# A nanobody against a Telluribacter response regulator

The surface covered by the binder was built largely from loops of the target, with short stretches of helix alongside. It combined a nonpolar patch of prolines and leucines with exposed backbone groups and a polar, partly acidic border. The target was a response regulator from Telluribacter, possibly a single domain of the protein, and the binder was a 112-residue nanobody (VHH). All structures and binding effects described here were computed, and none was measured in an experiment.

Target sequence: MLNNVLVIDDDETSIFVTKHRIIKSGFAKNVLSFTYSHQAISYLEQLPSLTDAAPDMIFLDLNMPFMNGWKFLDLFTQHFLPRFPTTTVCILSSLIPSEEVKSTIPPYVIAFINKPLSTPDLEALINHENLESYFRSTSSNLQG

Starting nanobody: EVQLVESGGGLVQAGGSLRLSCVASGITGPLLHTAWYRQPPGNERDWVATILSKLTYSADSVKGRFTVSRDNAKNTLYLQMNSLEPEDTATYYCWDKIYDIWGQGTLVTVSS

Modelled complex:
Amino acid sequence: MLNNVLVIDDDETSIFVTKHRIIKSGFAKNVLSFTYSHQAISYLEQLPSLTDAAPDMIFLDLNMPFMNGWKFLDLFTQHFLPRFPTTTVCILSSLIPSEEVKSTIPPYVIAFINKPLSTPDLEALINHENLESYFRSTSSNLQG
Amino acid sequence: EVQLVESGGGLVQAGGSLRLSCVASGITGPLLHTAWYRQPPGNERDWVATILSKLTYSADSVKGRFTVSRDNAKNTLYLQMNSLEPEDTATYYCWDKIYDIWGQGTLVTVSS
């Protein structure tokens, strides 16, 4: 189970659905949400480097006013990746980027999911090999 | 308890190569969320590279020259450093997120 997840999305209904499904599925213990990516940036700026309060995953909408998800990724790579080197990102968007665009996305972006976040999407994330350490015993218990 | 121990540091000429090792002991599974850091003399500790289960990525300053890898059978992380430059002179540390532990570091000195 992840400890800390951020949800960055300008749609309050999308945030509510996403947070509810994350908690109910047992994917994460704590979920913080921001309707503006600037607010998420300000939150991250206040955290110490390598803190256990750092996000394990960020669910990131691409289409947001003022500072879109692409700009958020640029800032994350430049200013936060050195301080939170194991944080991963799941893009949660109404449109999946083309394969050409995907090849230019930072490597810590491990998933692209169409909104709304579904139970099968969360099951795929729980079984994601780069999240294995958070769910290490789950593969032997899948029959249950 | 859980410990990380780095090794493989030393003196090397510019353009040379070194391979650093980080050996984990007292763990109950493979290291799946780890990073390499370095601290140049008189400077702050800088992020070098991250290794997850299958995913690796590194700082722009070392991209294409440094490669991270893992041998789960030996509970060992590697940092292969090629085309070394004097600016790579630092004490190199490994860090694990899950156990929240650091190694004691290994010194790399790159002479011009």
């Amino acid at each position: 189970m992840l400890n800390n997840v951020l949800v960055i999305d300008d749609d309050e209904t999308s945030i509510f659905v996403t947070k509810h499904r994350i908690i109910k599925s047992g994917f994460a213990k704590n979920v913080l949400s921001f309707t503006y990516s600037h607010q998420a940036i300000s939150y991250l700026e206040q955290l110490p480097s390598l803190t256990d309060a750092a996000p394990d995953m960020i669910f990131l909408d691409l289409n947001m006013p003022f500072m879109n998800g692409w700009k958020f990724l640029d800032l994350f790579t430049q200013h936060f990746l050195p301080r939170f080197p194991t944080t991963t990102v799941c893009i949660l968007s109404s449109l999946i980027p083309s394969e050409e665009v995907k090849s230019t996305i930072p490597p810590y972006v491990i998933a692209f999911i169409n909104k709304p976040l579904s139970t099968p999407d969360l099951e795929a994330l729980i079984n994601h090999e780069n999240l294995e350490s958070y769910f290490r015993s789950t593969s032997s218990n899948l029959q249950g | 308890e859980v410990q990380l121990v780095e090794s493989g540091g030393g003196l090397v000429q510019a353009g040379g190569s070194l391979r650093l090792s980080c050996v984990a002991s007292g763990i109950t599974g493979p290291l799946l969320h780890t990073a390499w850091y370095r601290q140049p003399p008189g400077n702050e500790r800088d992020w070098v590279a991250t290794i997850l289960s299958k995913l690796t990525y590194s700082a722009d300053s070392v991209k294409g020259r440094f490669t991270v890898s893992r041998d789960n059978a030996k509970n060992t992380l590697y940092l292969q450093m090629n085309s070394l430059e004097p600016e790579d002179t630092a004490t190199y540390y490994c860090w694990d997120k899950i156990y929240d532990i650091w190694g004691q570091g290994t010194l790399v000195t790159v002479s011009s």

Residues are numbered sequentially along each chain, without an antibody numbering scheme. In the starting model, the binder's framework residues Tyr37 and Trp47 lay over the target's Leu81, Pro82 and Pro85. CDR2 ran alongside target Glu129 and Asn130, CDR1 reached Ser133 and Tyr134, and Lys97 of CDR3 formed a salt bridge with target Asp56. Each variant was compared with the parent sequence, meaning the best design up to that point.

## CDR3 and CDR1

The CDR3 edit D100L strengthened predicted binding. The binder's Asp100 had made no stable contact with the target, whereas Leu100 rested against target Asp52. Leucine cannot pair with a carboxylate, but it can lie against the carbon atoms of the residue, and the edit also removed a negative charge from beside an acidic group. Either effect may have outweighed the loss of a hydrogen bond between binder His33 and the backbone of target Asn130. This variant became the parent sequence.

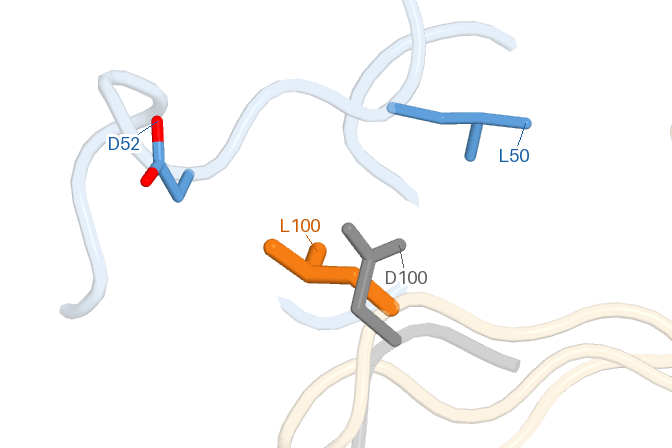
D100L near target Leu50 and Asp52, with the old side chain in gray, the new one in orange and the target's residues in blue. The close-ups each come from a single predicted structure, whose polar contacts are dashed; the text goes by what most predictions agree on, which may be fewer bonds.

G29S, in CDR1, left predicted binding essentially unchanged. Neither the glycine nor the serine held a contact with the target, so the added hydroxyl apparently had no partner there. The parent sequence kept Gly29.

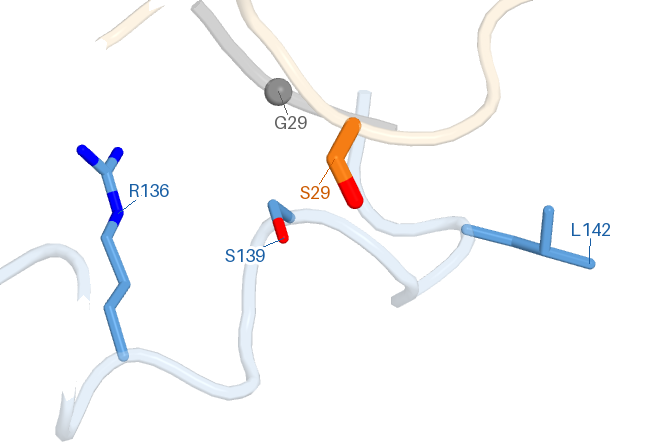
G29S with target Arg136, Ser139 and Leu142.

G29Y in CDR1 and I98Y in CDR3, made together, also had little net effect on predicted binding. Tyr29 reached target Thr138, while Tyr98 gave up the faint contact that isoleucine had made with target Ser133 and Tyr134. Elsewhere, binder His33 gained a hydrogen bond to Tyr134 and binder Leu52 met target Thr88, but binder Tyr37 and Thr50 lost packing in the region of target Pro85. Gains and losses may have cancelled, and neither edit was kept.

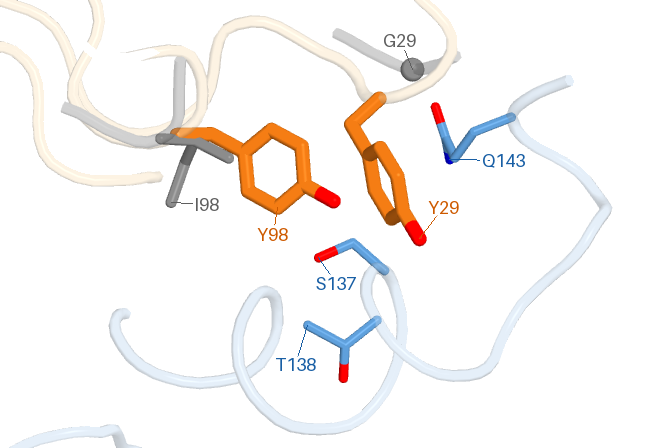
G29Y and I98Y with target Ser137, Thr138 and Gln143, the old binder laid onto the new pose.

Predicted binding became much weaker with W95L, at the base of CDR3. The binder's Trp95 had spanned target Leu50 and Pro85, and leucine retained only Leu50. A broad indole ring makes a good surface for a proline to lie against, and the smaller side chain probably could not bridge the two residues. Tryptophan stayed.

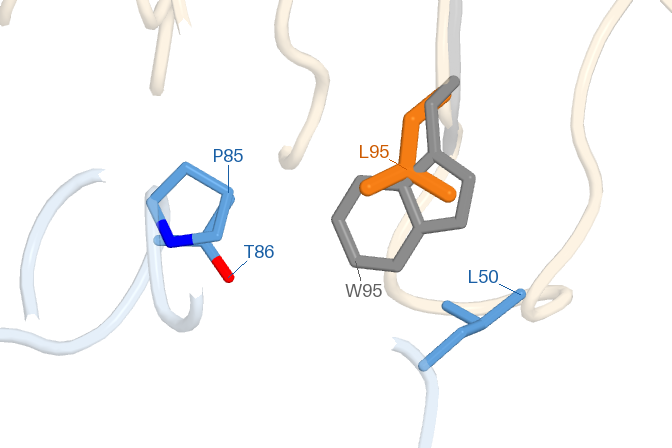
W95L with target Leu50, Pro85 and Thr86.

Farther along CDR3, L100I made no appreciable difference to predicted binding. Isoleucine lay against target Asp52 as leucine had, suggesting that this site accepted an aliphatic side chain of that size with either branching pattern. Leu100 remained in the parent sequence.

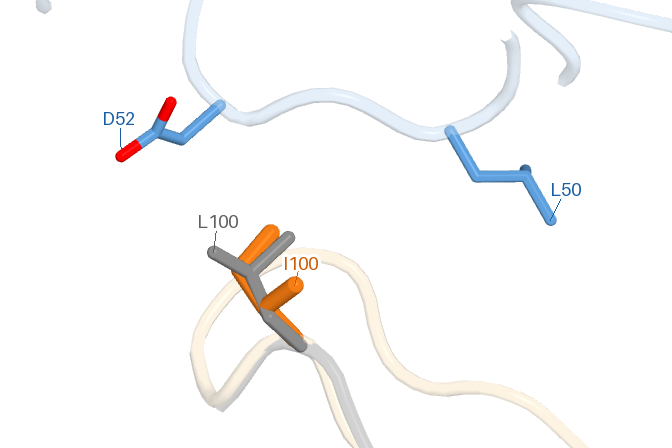
L100I with target Leu50 and Asp52.

## CDR2 and the surface around target Pro85

The CDR2 edit T50P weakened predicted binding sharply. The binder's Thr50 had hydrogen-bonded to the backbone of target Pro85 and fitted against both Pro85 and Thr86. Proline, which has no hydrogen-bond donor, kept only the nonpolar contact with Pro85. Binder Ser53 and Lys54 also lost their hydrogen bonds to the target's Glu129–Asn130 segment, although Ser53 found a new partner in target Ser133. The missing hydroxyl and a disturbed loop were both plausible causes, and the edit was dropped.

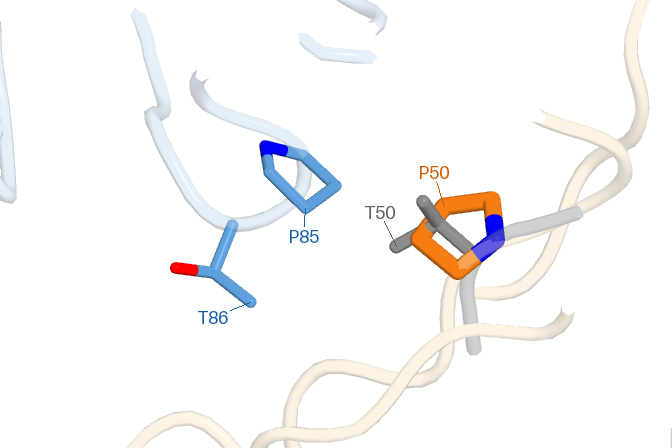
T50P with target Pro85 and Thr86.

With S53Y, also in CDR2, predicted binding was weaker. The binder's Ser53 had hydrogen-bonded to the backbone of target Glu129 and, through its own backbone, to Asn130. Tyrosine merely leaned on Glu129. Binder Thr50 and Lys54 lost packing as well, while His33 gained a hydrogen bond to target Tyr134. The ring was probably too bulky to let the loop approach the target closely, and serine was retained.

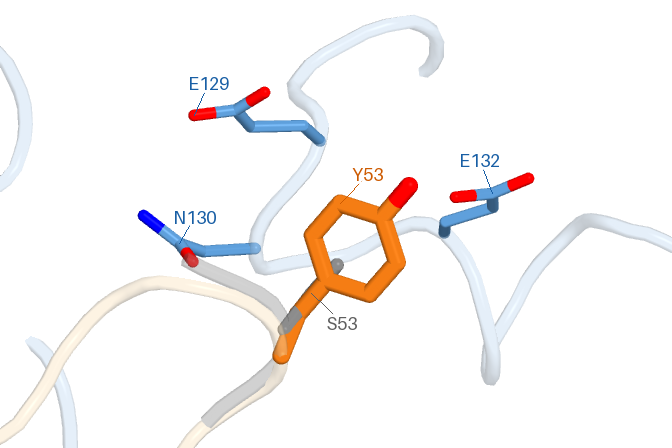
S53Y with target Glu129, Asn130 and Glu132.

T50M produced a large drop in predicted binding. Like proline at this CDR2 position, methionine touched target Pro85 but lost the hydrogen bond to its backbone and the contact with Thr86. The binder shifted on the target, its Leu52 left Thr86, and its Ser53 and Tyr57 lost hydrogen bonds to target Asn130 and Pro85, respectively. Together the two substitutions suggested that nonpolar contact could not replace threonine's combination of small size and a hydroxyl. The parent sequence was unchanged.

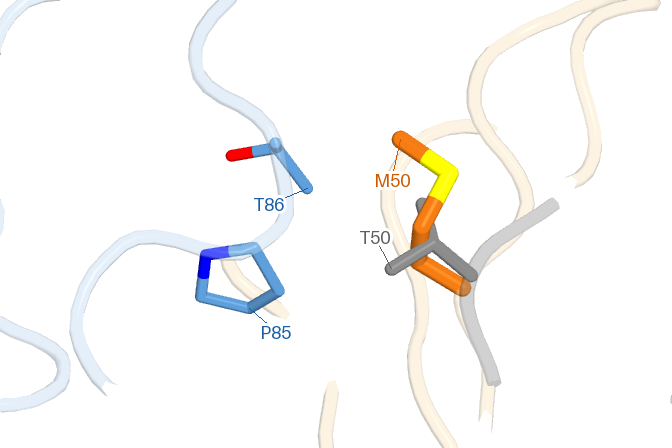
T50M with target Pro85 and Thr86.

For W95Y, at the base of CDR3, predicted binding was far weaker than for the parent sequence. Tyrosine only grazed target Leu50 and made no stable contact with Pro85. Binder Leu55 lost its backbone hydrogen bond to target Asn130, while His33 regained one to that residue. Since both leucine and tyrosine lost Pro85, the site seemed to need the size and shape of the indole, with neither hydrophobicity nor an aromatic ring sufficient alone. The edit was discarded.

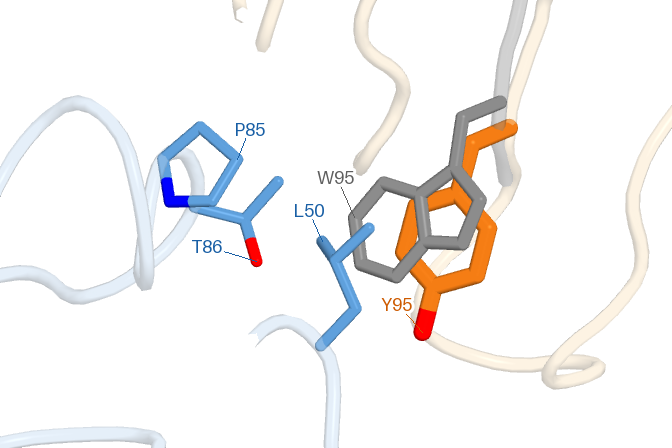
W95Y with target Leu50, Pro85 and Thr86.

## CDR2 beside target Pro107 and Asn130

L55Y greatly weakened predicted binding. In the parent sequence, this CDR2 leucine lay against target Pro107 while its backbone hydrogen-bonded to Asn130. Tyrosine preserved the proline contact but lost the hydrogen bond. Binder His33 and Ser53 formed new bonds to Asn130 and binder Leu52 reached target Thr88, but Ser53 released Glu129, and binder Ala35 and Thr50 lost packing with target Pro85 and Thr86, respectively. Fitting the ring may have displaced the loop, and leucine was kept.

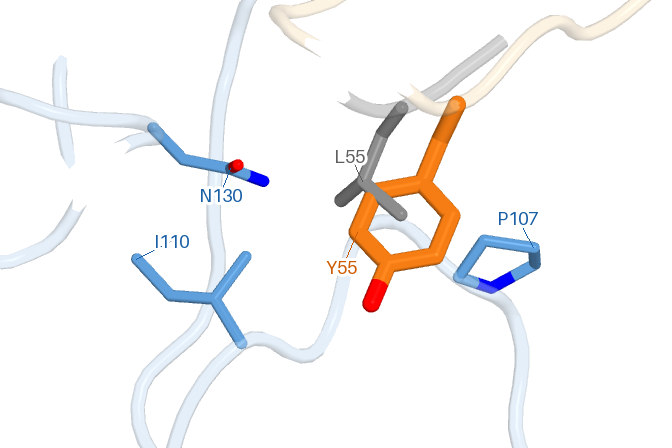
L55Y with target Pro107, Ile110 and Asn130.

A similarly large loss of predicted binding followed L55W. Tryptophan settled against target Ile110 instead of Pro107, and the backbone hydrogen bond to Asn130 was again absent. Binder Thr50 also parted from target Thr86. A new salt bridge from binder Lys54 to target Glu129 and a hydrogen bond from His33 to Asn130 did not make up the difference, so added hydrophobic bulk appeared unhelpful here. The variant was set aside.

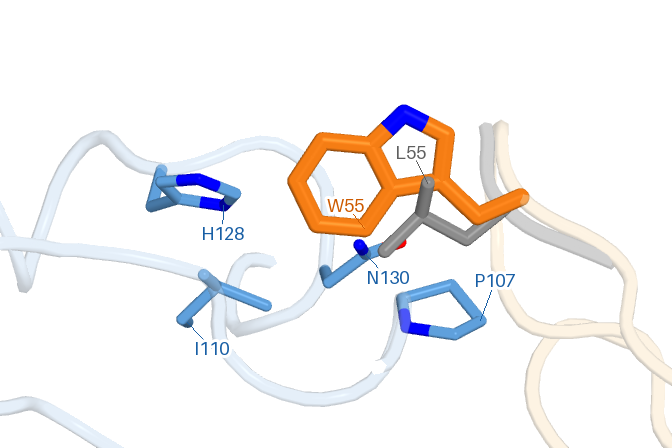
L55W with target Pro107, Ile110, His128 and Asn130.

The paired CDR2 edits S53N and Y57T gave much weaker predicted binding. Asn53 kept the hydrogen bond to the backbone of target Glu129 and exchanged the one to Asn130 for one to Glu132. Tyr57 had covered target Leu81, Pro107 and Tyr108 and hydrogen-bonded to the backbone of Pro85, whereas threonine touched only Pro107. Binder Trp95 also lost Pro85, although Lys54 formed a salt bridge with Glu129 and His33 met target Ser133. Reduced nonpolar coverage was a plausible cause, but the effects of the two edits could not be separated. Neither was carried forward.

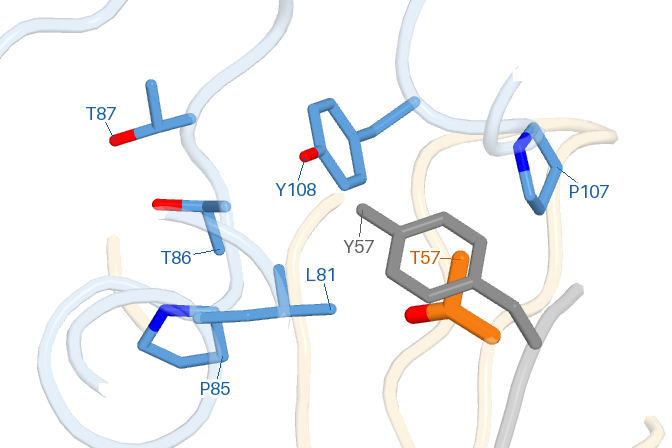
Y57T with target Leu81, Pro85, Thr86, Pro107 and Tyr108.

L55E, too, left predicted binding far weaker. The glutamate only brushed target Pro107 and Asn130, and binder Ser53 lost its hydrogen bond to Glu129, despite some new contacts from binder His33, Ile98 and Leu100. A carboxylate is a poor partner for a proline ring. All three replacements at position 55 lost the backbone hydrogen bond to Asn130, which suggested that leucine's fit helped to hold the CDR2 backbone in place. Leu55 was retained.

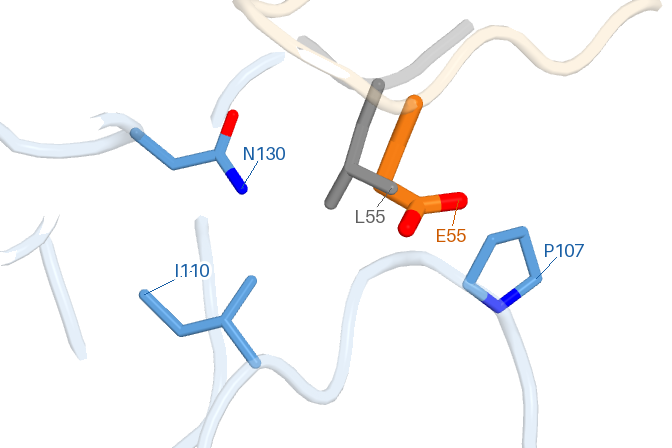
L55E with target Pro107, Ile110 and Asn130.

## Around target Ser133 and Tyr134

Predicted binding grew stronger with the CDR3 edit I98D. The binder's Ile98 had been in only marginal contact with target Ser133 and Tyr134, and aspartate had no stable partner at all, so the contacts did not explain the gain. An exposed position may simply have suited a charged side chain better than a hydrophobic one. This variant, carrying D100L and I98D, became the parent sequence.

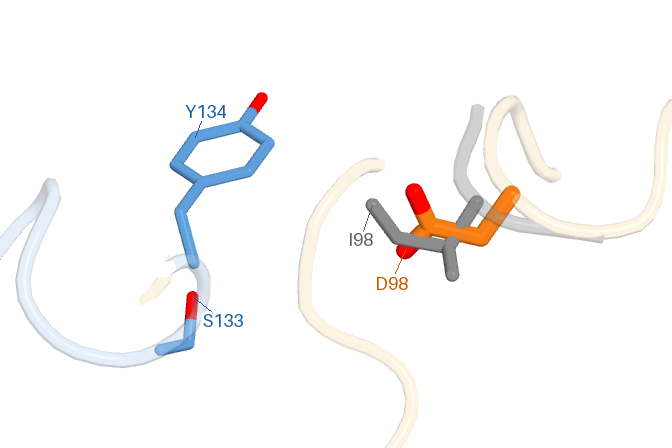
I98D with target Ser133 and Tyr134.

L32Q, in CDR1, was neutral for predicted binding. Glutamine rested against target Ser133 just as leucine had, so this contact did not appear to require a hydrophobic side chain. The parent sequence kept Leu32.

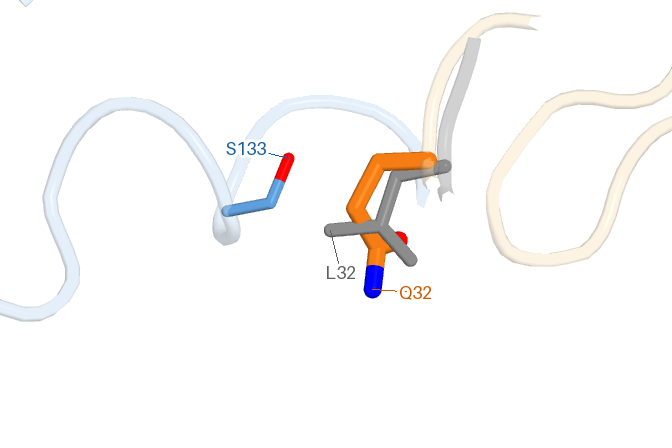
L32Q with target Ser133.

With S53D in CDR2, predicted binding stayed about level. In the current parent sequence, Ser53 made only slight contact with target Glu129 and Asn130. Aspartate nestled against Asn130 and Ser133, hydrogen-bonding to the backbone of Glu132 and Ser133 and to the Ser133 side chain. Binder Leu55 gained contact with Asn130, but Lys54 lost its backbone hydrogen bond to that residue and His33 left target Thr86. These losses, or the cost of removing water from a carboxylate, may have offset the new bonds. The edit was not adopted.

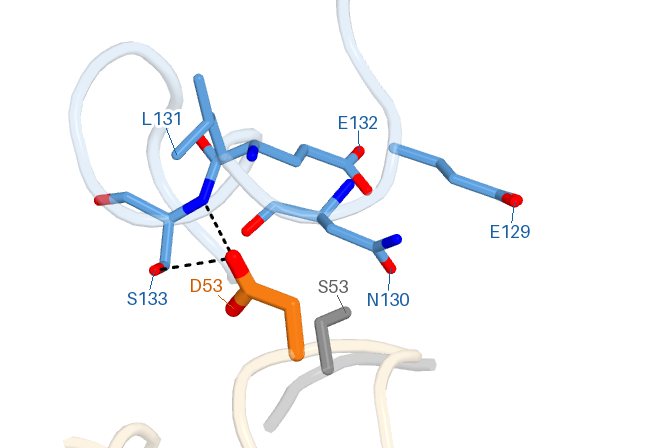
S53D with target Glu129, Asn130, Leu131, Glu132 and Ser133.

Combining H33R in CDR1 with Y57I in CDR2 made predicted binding stronger. Arg33 preserved histidine's packing with target Thr86 and Tyr134, and its hydrogen bond went to Ser133 instead of Tyr134. Ile57 stayed against target Pro107 and Tyr108 but gave up the tyrosine's contact with Leu81 and its hydrogen bond to Pro85. Arginine's long, hydrogen-bonding side chain may have suited this polar edge, and isoleucine retained the Tyr108 contact that threonine had lost. However, the contacts gave no clear reason for the gain, and neither edit was tested alone. Both were carried forward.

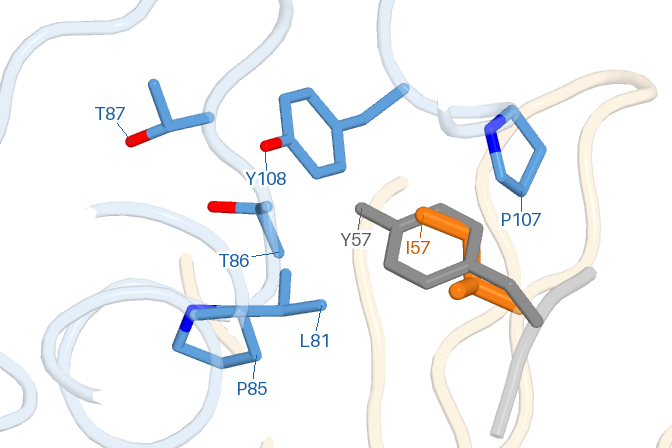
Y57I with target Leu81, Pro85, Thr86, Pro107 and Tyr108.

## The complete interface

The best design carried H33R, Y57I, I98D and D100L. Its predicted binding was much stronger than that of the starting nanobody, and its interface was modelled with confidence.

Final nanobody: EVQLVESGGGLVQAGGSLRLSCVASGITGPLLRTAWYRQPPGNERDWVATILSKLTISADSVKGRFTVSRDNAKNTLYLQMNSLEPEDTATYYCWDKDYLIWGQGTLVTVSS

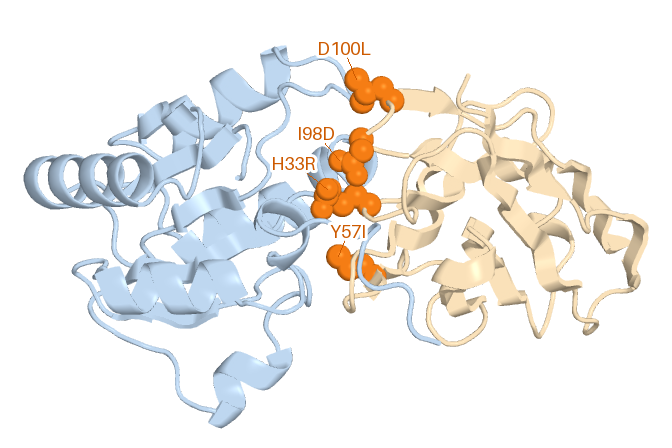
The whole final complex, with the target in pale blue, the binder in pale orange and the side chains that differ from the start as orange spheres.

The predictions favored a binder that enclosed target Pro85 and held CDR2 against Asn130. Three binder positions tolerated none of the replacements tried: Trp95, whose large ring bridged target Leu50 and Pro85; Thr50, whose small side chain offered a hydroxyl to the Pro85 backbone; and Leu55, which fitted against Pro107 while its backbone bonded to Asn130. Binder Ala35, Tyr37, Trp47 and Trp102 completed the cover over the nonpolar patch, and Lys97 paired with target Asp56, although these residues were never varied.

Around that core, the predictions favored leucine or isoleucine at binder position 100, aspartate at 98, and arginine at 33 together with isoleucine at 57. Position 53 accepted a small polar residue, serine or aspartate, and positions 29 and 32 were indifferent to the changes tried. The predictions argued against smaller side chains at 95, loss of the threonine at 50, aromatic bulk at 53 or 55, an acidic residue at 55, and the pairing of asparagine at 53 with threonine at 57.